Scientist: The starting design is an 83-residue minibinder against the iron transporter FeoA from the Terrabacteria group.

Target: MYLCDGTVGNSYKVKEIKLPINIEKRLEALGMTQGTPIEVLNSKGHGILIVKIRGTRFALGRNITKNILVG

Binder: DEKEYRKEFKEFIKIIVEIMREEGINLKPKRQSSGGKVYLAESNKYVLLAVNLGKYGPAAKLYDIKDKEKAEKDFELNVKLLQ

In silico complex, binder last:
């Protein structure tokens, strides 16, 4: 499943980031790494997802979250 | 196009600022990169780093204020990565 379909209150593990390597590296620079659990905290309009990763909050647009495979 | 992506990015930042305000946190702008693709805002408790990834949309990270030096280093790194 993809992160964009994650439900508030659940946690998911990153399986694969299906984005070009330059975008993947920008996400990694923000601290988003493969294998890390992602907790979905909130979902806002236009597909913005608020998540917690290793105790740190992130906000991600839908074009990012629709390309992150989770399990 | 770039104008549409900038509009999306500004709206994304507004939404995050409002979410934080609902928690009692008032983020104020501190830095923005040339071209407006990297944005930094700060409160007494947090630092927000937001990036505009063009057609891949926006992303942001919320740092504890004690890590503001890390947030500023990450600002510079993201400016380089978007070149």
């Amino acid at each position: 499943m993809y992160l964009c379909d994650g439900t508030v209150g659940n946690s998911y593990k990153v399986k694969e980031i299906k984005l070009p390597i330059n975008i993947e590296k920008r996400l990694e620079a923000l601290g988003m790494t493969q294998g890390t659990p992602i907790e979905v905290l909130n979902s806002k309009g236009h597909g913005i997802l608020i998540v917690k990763i290793r105790g740190t909050r992130f906000a991600l647009g839908r074009n990012i979250t629709k390309n992150i495979l989770v399990g | 196009d770039e104008k549409e992506y900038r509009k999306e990015f500004k709206e994304f930042i507004k939404i995050i600022v409002e979410i934080m305000r609902e928690e009692g946190i008032n983020l104020k702008p501190k830095r923005q990169s040339s071209g407006g693709k990297v944005y930094l805002a700060e409160s007494n408790k947090y630092v927000l780093l937001a990036v505009n990834l063009g057609k891949y949309g926006p992303a942001a990270k919320l740092y504890d204020i004690k890590d503001k030096e890390k947030a500023e280093k990450d600002f510079e790194l993201n400016v380089k990565l978007l070149q």

How does it sit?

Colleague: The binder's fourth strand pairs with target Arg57, Ala59 and Gly61. Its first helix covers target Ile48, Ile50 and Ala59, and its second meets target Arg26. All structures and binding outcomes here are computed, not measured.

Scientist: What does Asp74→Trp do? This aspartate in the binder's second helix has no lasting target contact.

Colleague: The prediction is essentially unchanged, so the parent sequence stays. Tryptophan doesn't engage the target either.

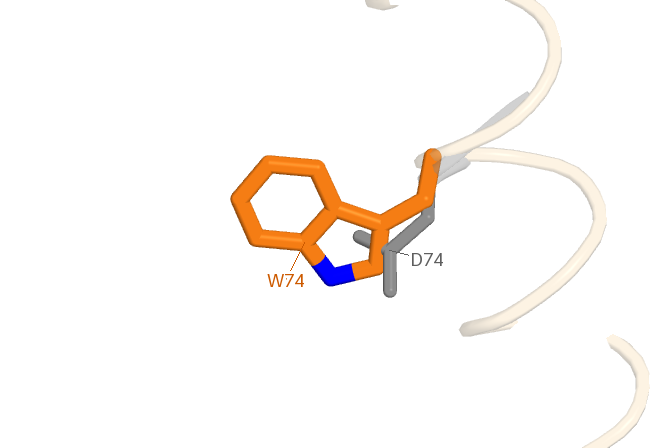
Asp74→Trp, old side chain gray and new orange; target residues, blue in other close-ups, are too distant to appear. Here and below, any dashes link polar atoms that lie close in one sampled model; the description keeps to bonds found in a majority of the models.

Scientist: And Met20→Ile + Glu22→Gln + Ala60→Val + Leu82→Ala? On the target, the first two graze Arg57 and Lys44, the third pairs with Ala59, and the fourth leans on Arg26.

Colleague: This mutant comes out behind in the prediction. Valine keeps the pairing and presses against target Ala59, but the other mutated positions lose or weaken their contacts. No single mutation can be blamed.

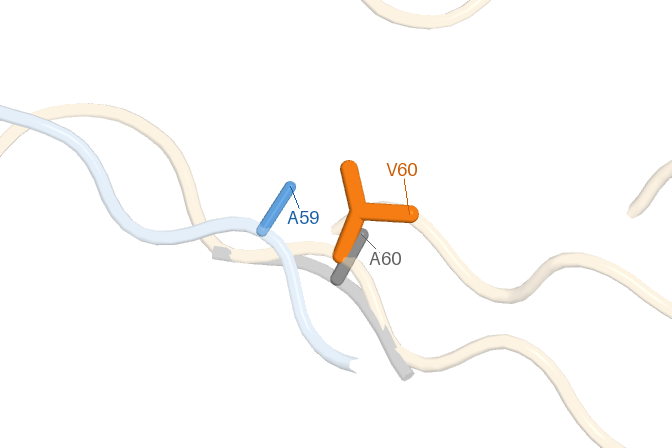
Ala60→Val beside target Ala59.

Scientist: What about Leu49→Ile + Asp74→Glu + Leu81→Lys + Leu82→Phe? Binder Leu49 brushes target Leu30, and the other leucines rest against target Arg26.

Colleague: Together they are expected to hurt. Lysine and phenylalanine still meet target Arg26, but binder position 81 loses its backbone hydrogen bond there, and Ile49 has no steady contact. Their effects can't be separated.

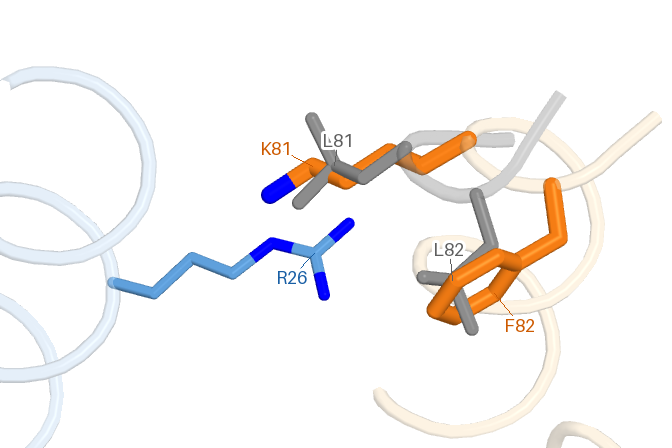
Leu81→Lys + Leu82→Phe with target Arg26.

Scientist: Take Leu53→Ile + Ala59→Leu + Leu62→Gly + Leu82→Phe. Binder Leu53 covers target Ile23, Arg26 and Ile64. The others, respectively, graze target Leu30, lie along Arg57 and meet Arg26.

Colleague: The prediction puts it far behind. The new Leu59 reaches target Leu30 and Ile64, but isoleucine retains only target Ile23, and glycine keeps only backbone pairing. Lost side-chain packing may outweigh the gain.

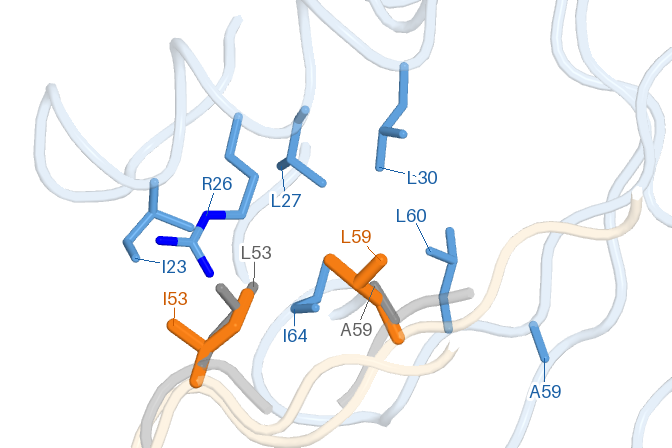
Ala59→Leu + Leu53→Ile among target Ile23, Arg26, Leu30 and Ile64.

Scientist: And Leu81→Ile alone, where leucine meets target Arg26 through both packing and a backbone hydrogen bond?

Colleague: It comes out about level in the prediction and isn't kept. Isoleucine only skims the arginine and the bond disappears, suggesting that this contact is dispensable.

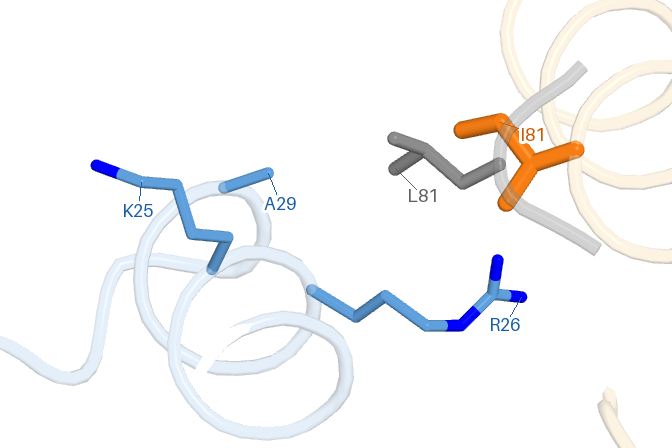
Leu81→Ile near target Lys25, Arg26 and Ala29.

Scientist: In the binder's first helix, Ile16 sits against target Ala59. What about Ile16→Trp?

Colleague: That is expected to hurt badly. Tryptophan still touches the alanine, but binder Pro58 stops resting against target Gly61. The large ring probably crowds the paired strands.

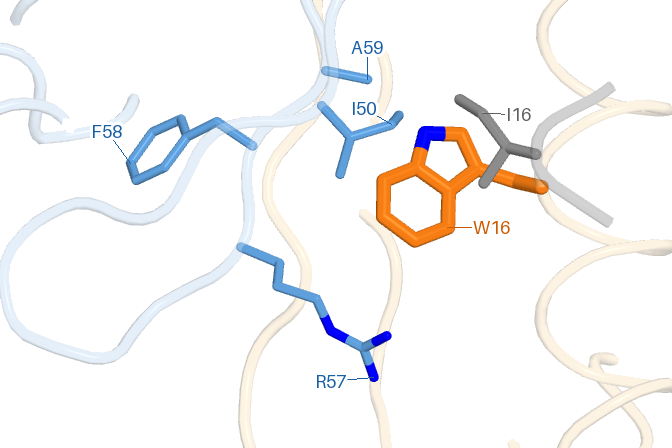
Ile16→Trp with target Ile50, Arg57, Phe58 and Ala59.

Scientist: How does Ala60→Phe fare, where the binder's backbone pairs with target Ala59?

Colleague: It falls far behind in the prediction. The binder can't be placed reliably, so its contacts are unknown. Plausibly, the ring has no room when the strands pair.

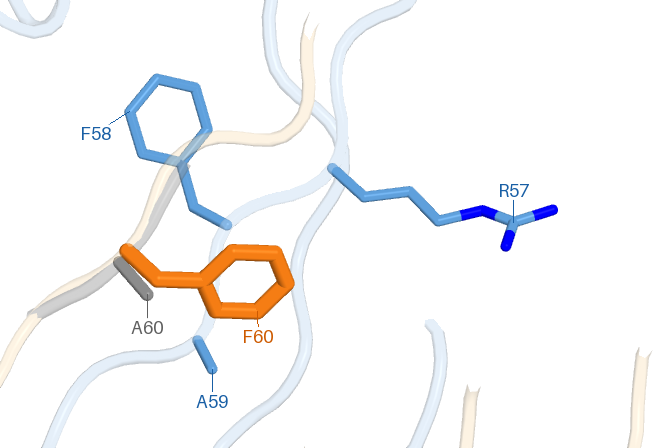
Ala60→Phe with target Arg57, Phe58 and Ala59.

Scientist: And Leu49→Ala, at the third-strand leucine that brushes target Leu30?

Colleague: It is expected to hurt. That contact fades, along with binder Lys61's hydrogen bond to target Leu30 and some second-helix contacts with target Arg26. Leucine may brace the surrounding binder structure.

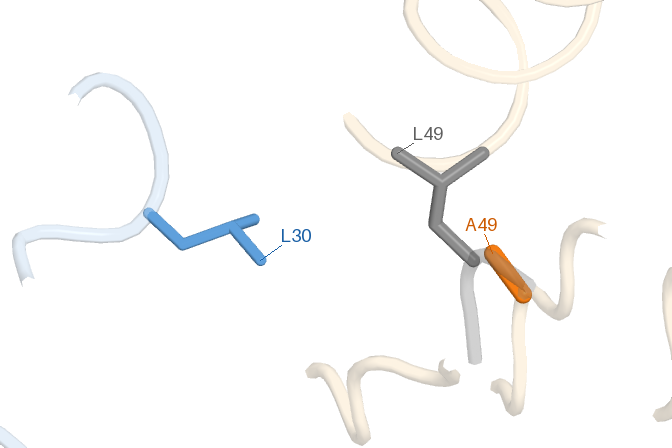
Leu49→Ala near target Leu30.

Scientist: What about Pro58→Gln? The proline lies against target Gly61 and pairs with its backbone.

Colleague: This comes out ahead in the prediction and becomes the parent sequence. The pairing persists, while the packing and binder Leu81's bond to target Arg26 go. The contacts don't explain the gain.

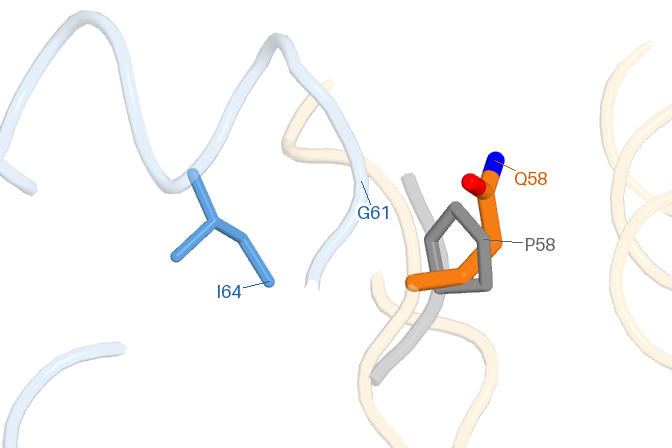
Pro58→Gln beside target Gly61 and Ile64.

Scientist: And Phe12→Tyr, where the binder's ring covers target Ile48 and Ala59?

Colleague: The added hydroxyl is expected to hurt. Tyrosine keeps both contacts and hydrogen-bonds to the backbone of target Ala59. That bond may not repay the cost of taking a polar group out of water.

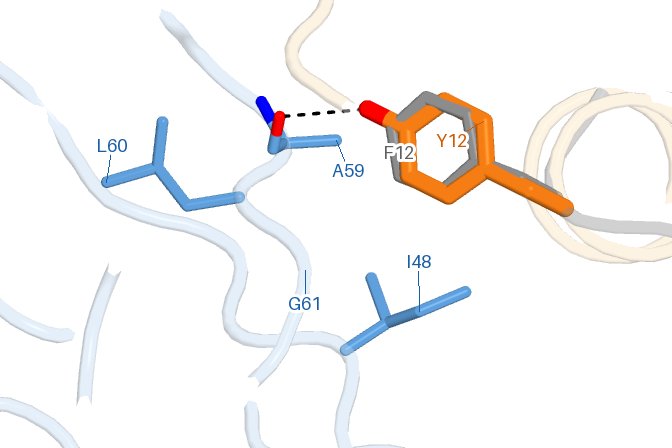
Phe12→Tyr with target Ile48, Ala59, Leu60 and Gly61.

Scientist: Binder Glu23 forms a salt bridge with target Arg57. What does Glu23→Asp do?

Colleague: It comes out behind in the prediction. The bridge disappears, although binder Tyr46 gains a hydrogen bond to the arginine. Aspartate has the same charge but is probably too short.

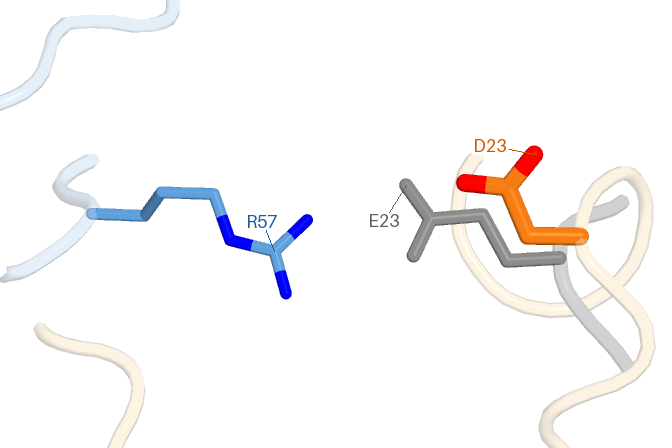
Glu23→Asp near target Arg57.

Scientist: Consider Ile15→Leu + Gln58→Ile + Ala59→Phe + Leu82→Gln. Respectively, these touch target Ile48, pair with Gly61, skim the patch around Leu30, and meet Arg26.

Colleague: The prediction is roughly a tie, so the parent sequence stays. Phenylalanine reaches target Leu27, Leu30 and Ile64, and leucine adds target Lys44. However, binder Leu53 loses target Ile64, so gains and losses may cancel.

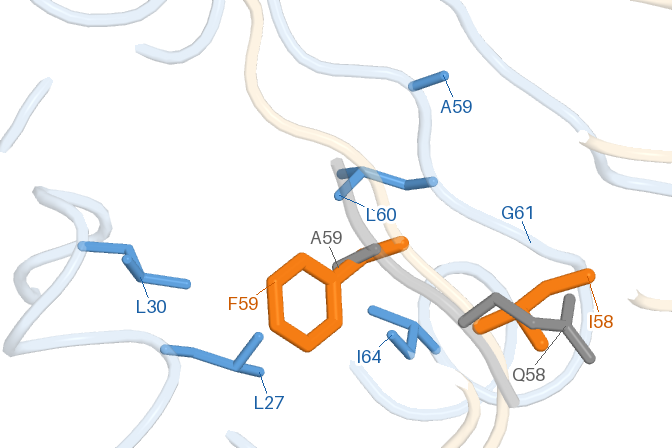
Ala59→Phe + Gln58→Ile among target Leu27, Leu30, Gly61 and Ile64.

Scientist: And Leu82→Ser alone, replacing a leucine that leans on target Arg26?

Colleague: It is expected to help, and joins the parent sequence. Serine hardly reaches the arginine, which gains a backbone hydrogen bond from binder Asn78. A small polar residue may let this helix end settle more comfortably.

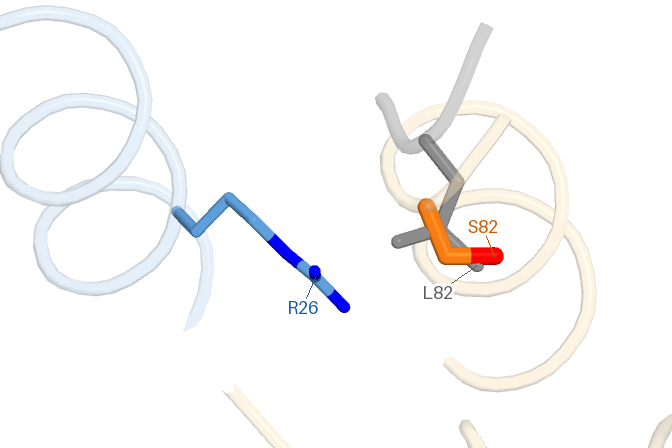
Leu82→Ser near target Arg26.

Scientist: What about Lys61→Tyr? The lysine lies across target Thr56 and Phe58 and hydrogen-bonds to the backbone of target Leu30.

Colleague: Far behind, in the prediction. Tyrosine touches target Leu30 and Phe58, but the hydrogen bond is gone, as is binder Asn78's. A slender, positive side chain probably suits this spot better than a rigid ring.

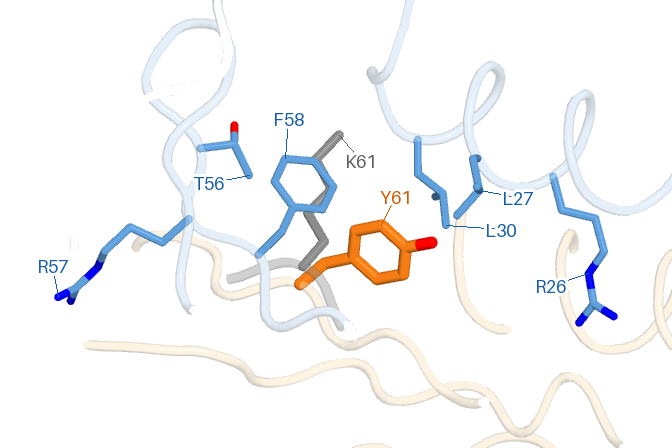
Lys61→Tyr with target Leu30, Thr56 and Phe58.

Scientist: How about Ile16→Val, again opposite target Ala59?

Colleague: It makes little predicted difference and isn't kept. Valine holds the contact, while binder Tyr46 and Val51 engage target Arg57 and Leu30 and binder Asn78 loses its bond. A compact branched residue seems sufficient.

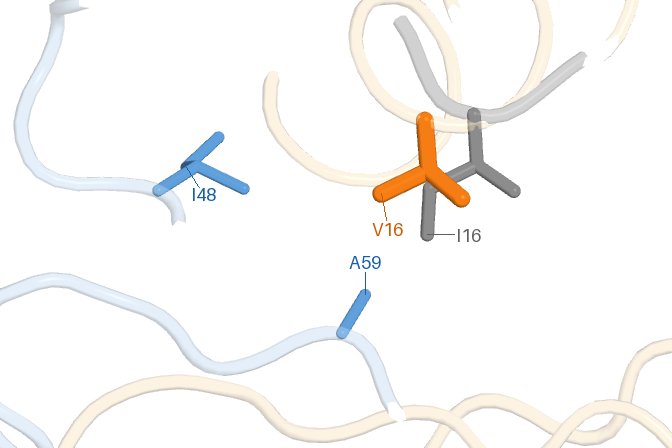
Ile16→Val beside target Ile48 and Ala59.

Scientist: And Ile16→Val + Tyr46→Leu + Tyr56→Ser + Leu77→Lys? On the target, the first meets Ala59, the second grazes Arg57, the third covers Pro20 and Ile23, and the fourth brushes Ala29.

Colleague: This set is expected to help and becomes the parent sequence. Serine keeps only target Ile23, and the other mutated positions keep their contacts. Binder Phe12 adds target Leu60 and Gly61, and binder Ile19 adds target Asn42, though binder Lys61 and Asn78 lose their hydrogen bonds. The first helix may seat better, but no single mutation earns the credit.

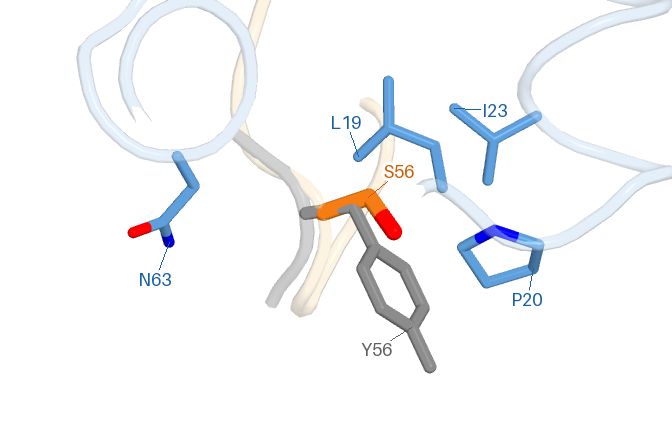
Tyr56→Ser near target Leu19, Pro20, Ile23 and Asn63.

Scientist: Which design is best overall?

Colleague: That mutant, which comes out far ahead of the start in the prediction and has a confidently modelled interface. It carries Ile16→Val + Tyr46→Leu + Tyr56→Ser + Pro58→Gln + Leu77→Lys + Leu82→Ser.

Its sequence: DEKEYRKEFKEFIKIVVEIMREEGINLKPKRQSSGGKVYLAESNKLVLLAVNLGKSGQAAKLYDIKDKEKAEKDFEKNVKLSQ

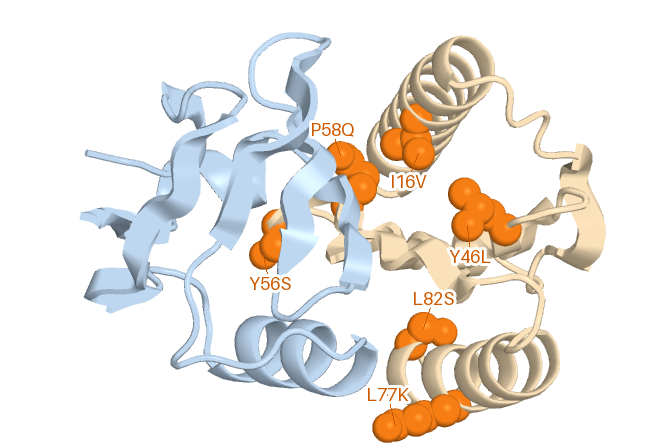
The final complex, target pale blue and binder pale orange, with side chains changed from the start as orange spheres.

Scientist: So what does this target want from a binder?

Colleague: The predictions favor a strand whose positions 58, 60 and 62 pair with target Gly61, Ala59 and Arg57. They prefer glutamine to proline at 58, with small alanine at 60 and flexible lysine at 61.

Alongside, they favor nonpolar binder Phe12, Ile15, Ile19 and a compact Val16 or Ile16 over target Ile48, Ile50 and Ala59, with binder Glu23 long enough to reach target Arg57. Binder Leu49, Val51 and Leu53 supply nonpolar cover for the target helix bearing Ile23 and Leu30, while position 82 does better as serine than leucine.

They disfavor aromatic bulk at binder positions 16, 60 and 61, a hydroxyl on the ring at 12, and shorter side chains at 23 and 49.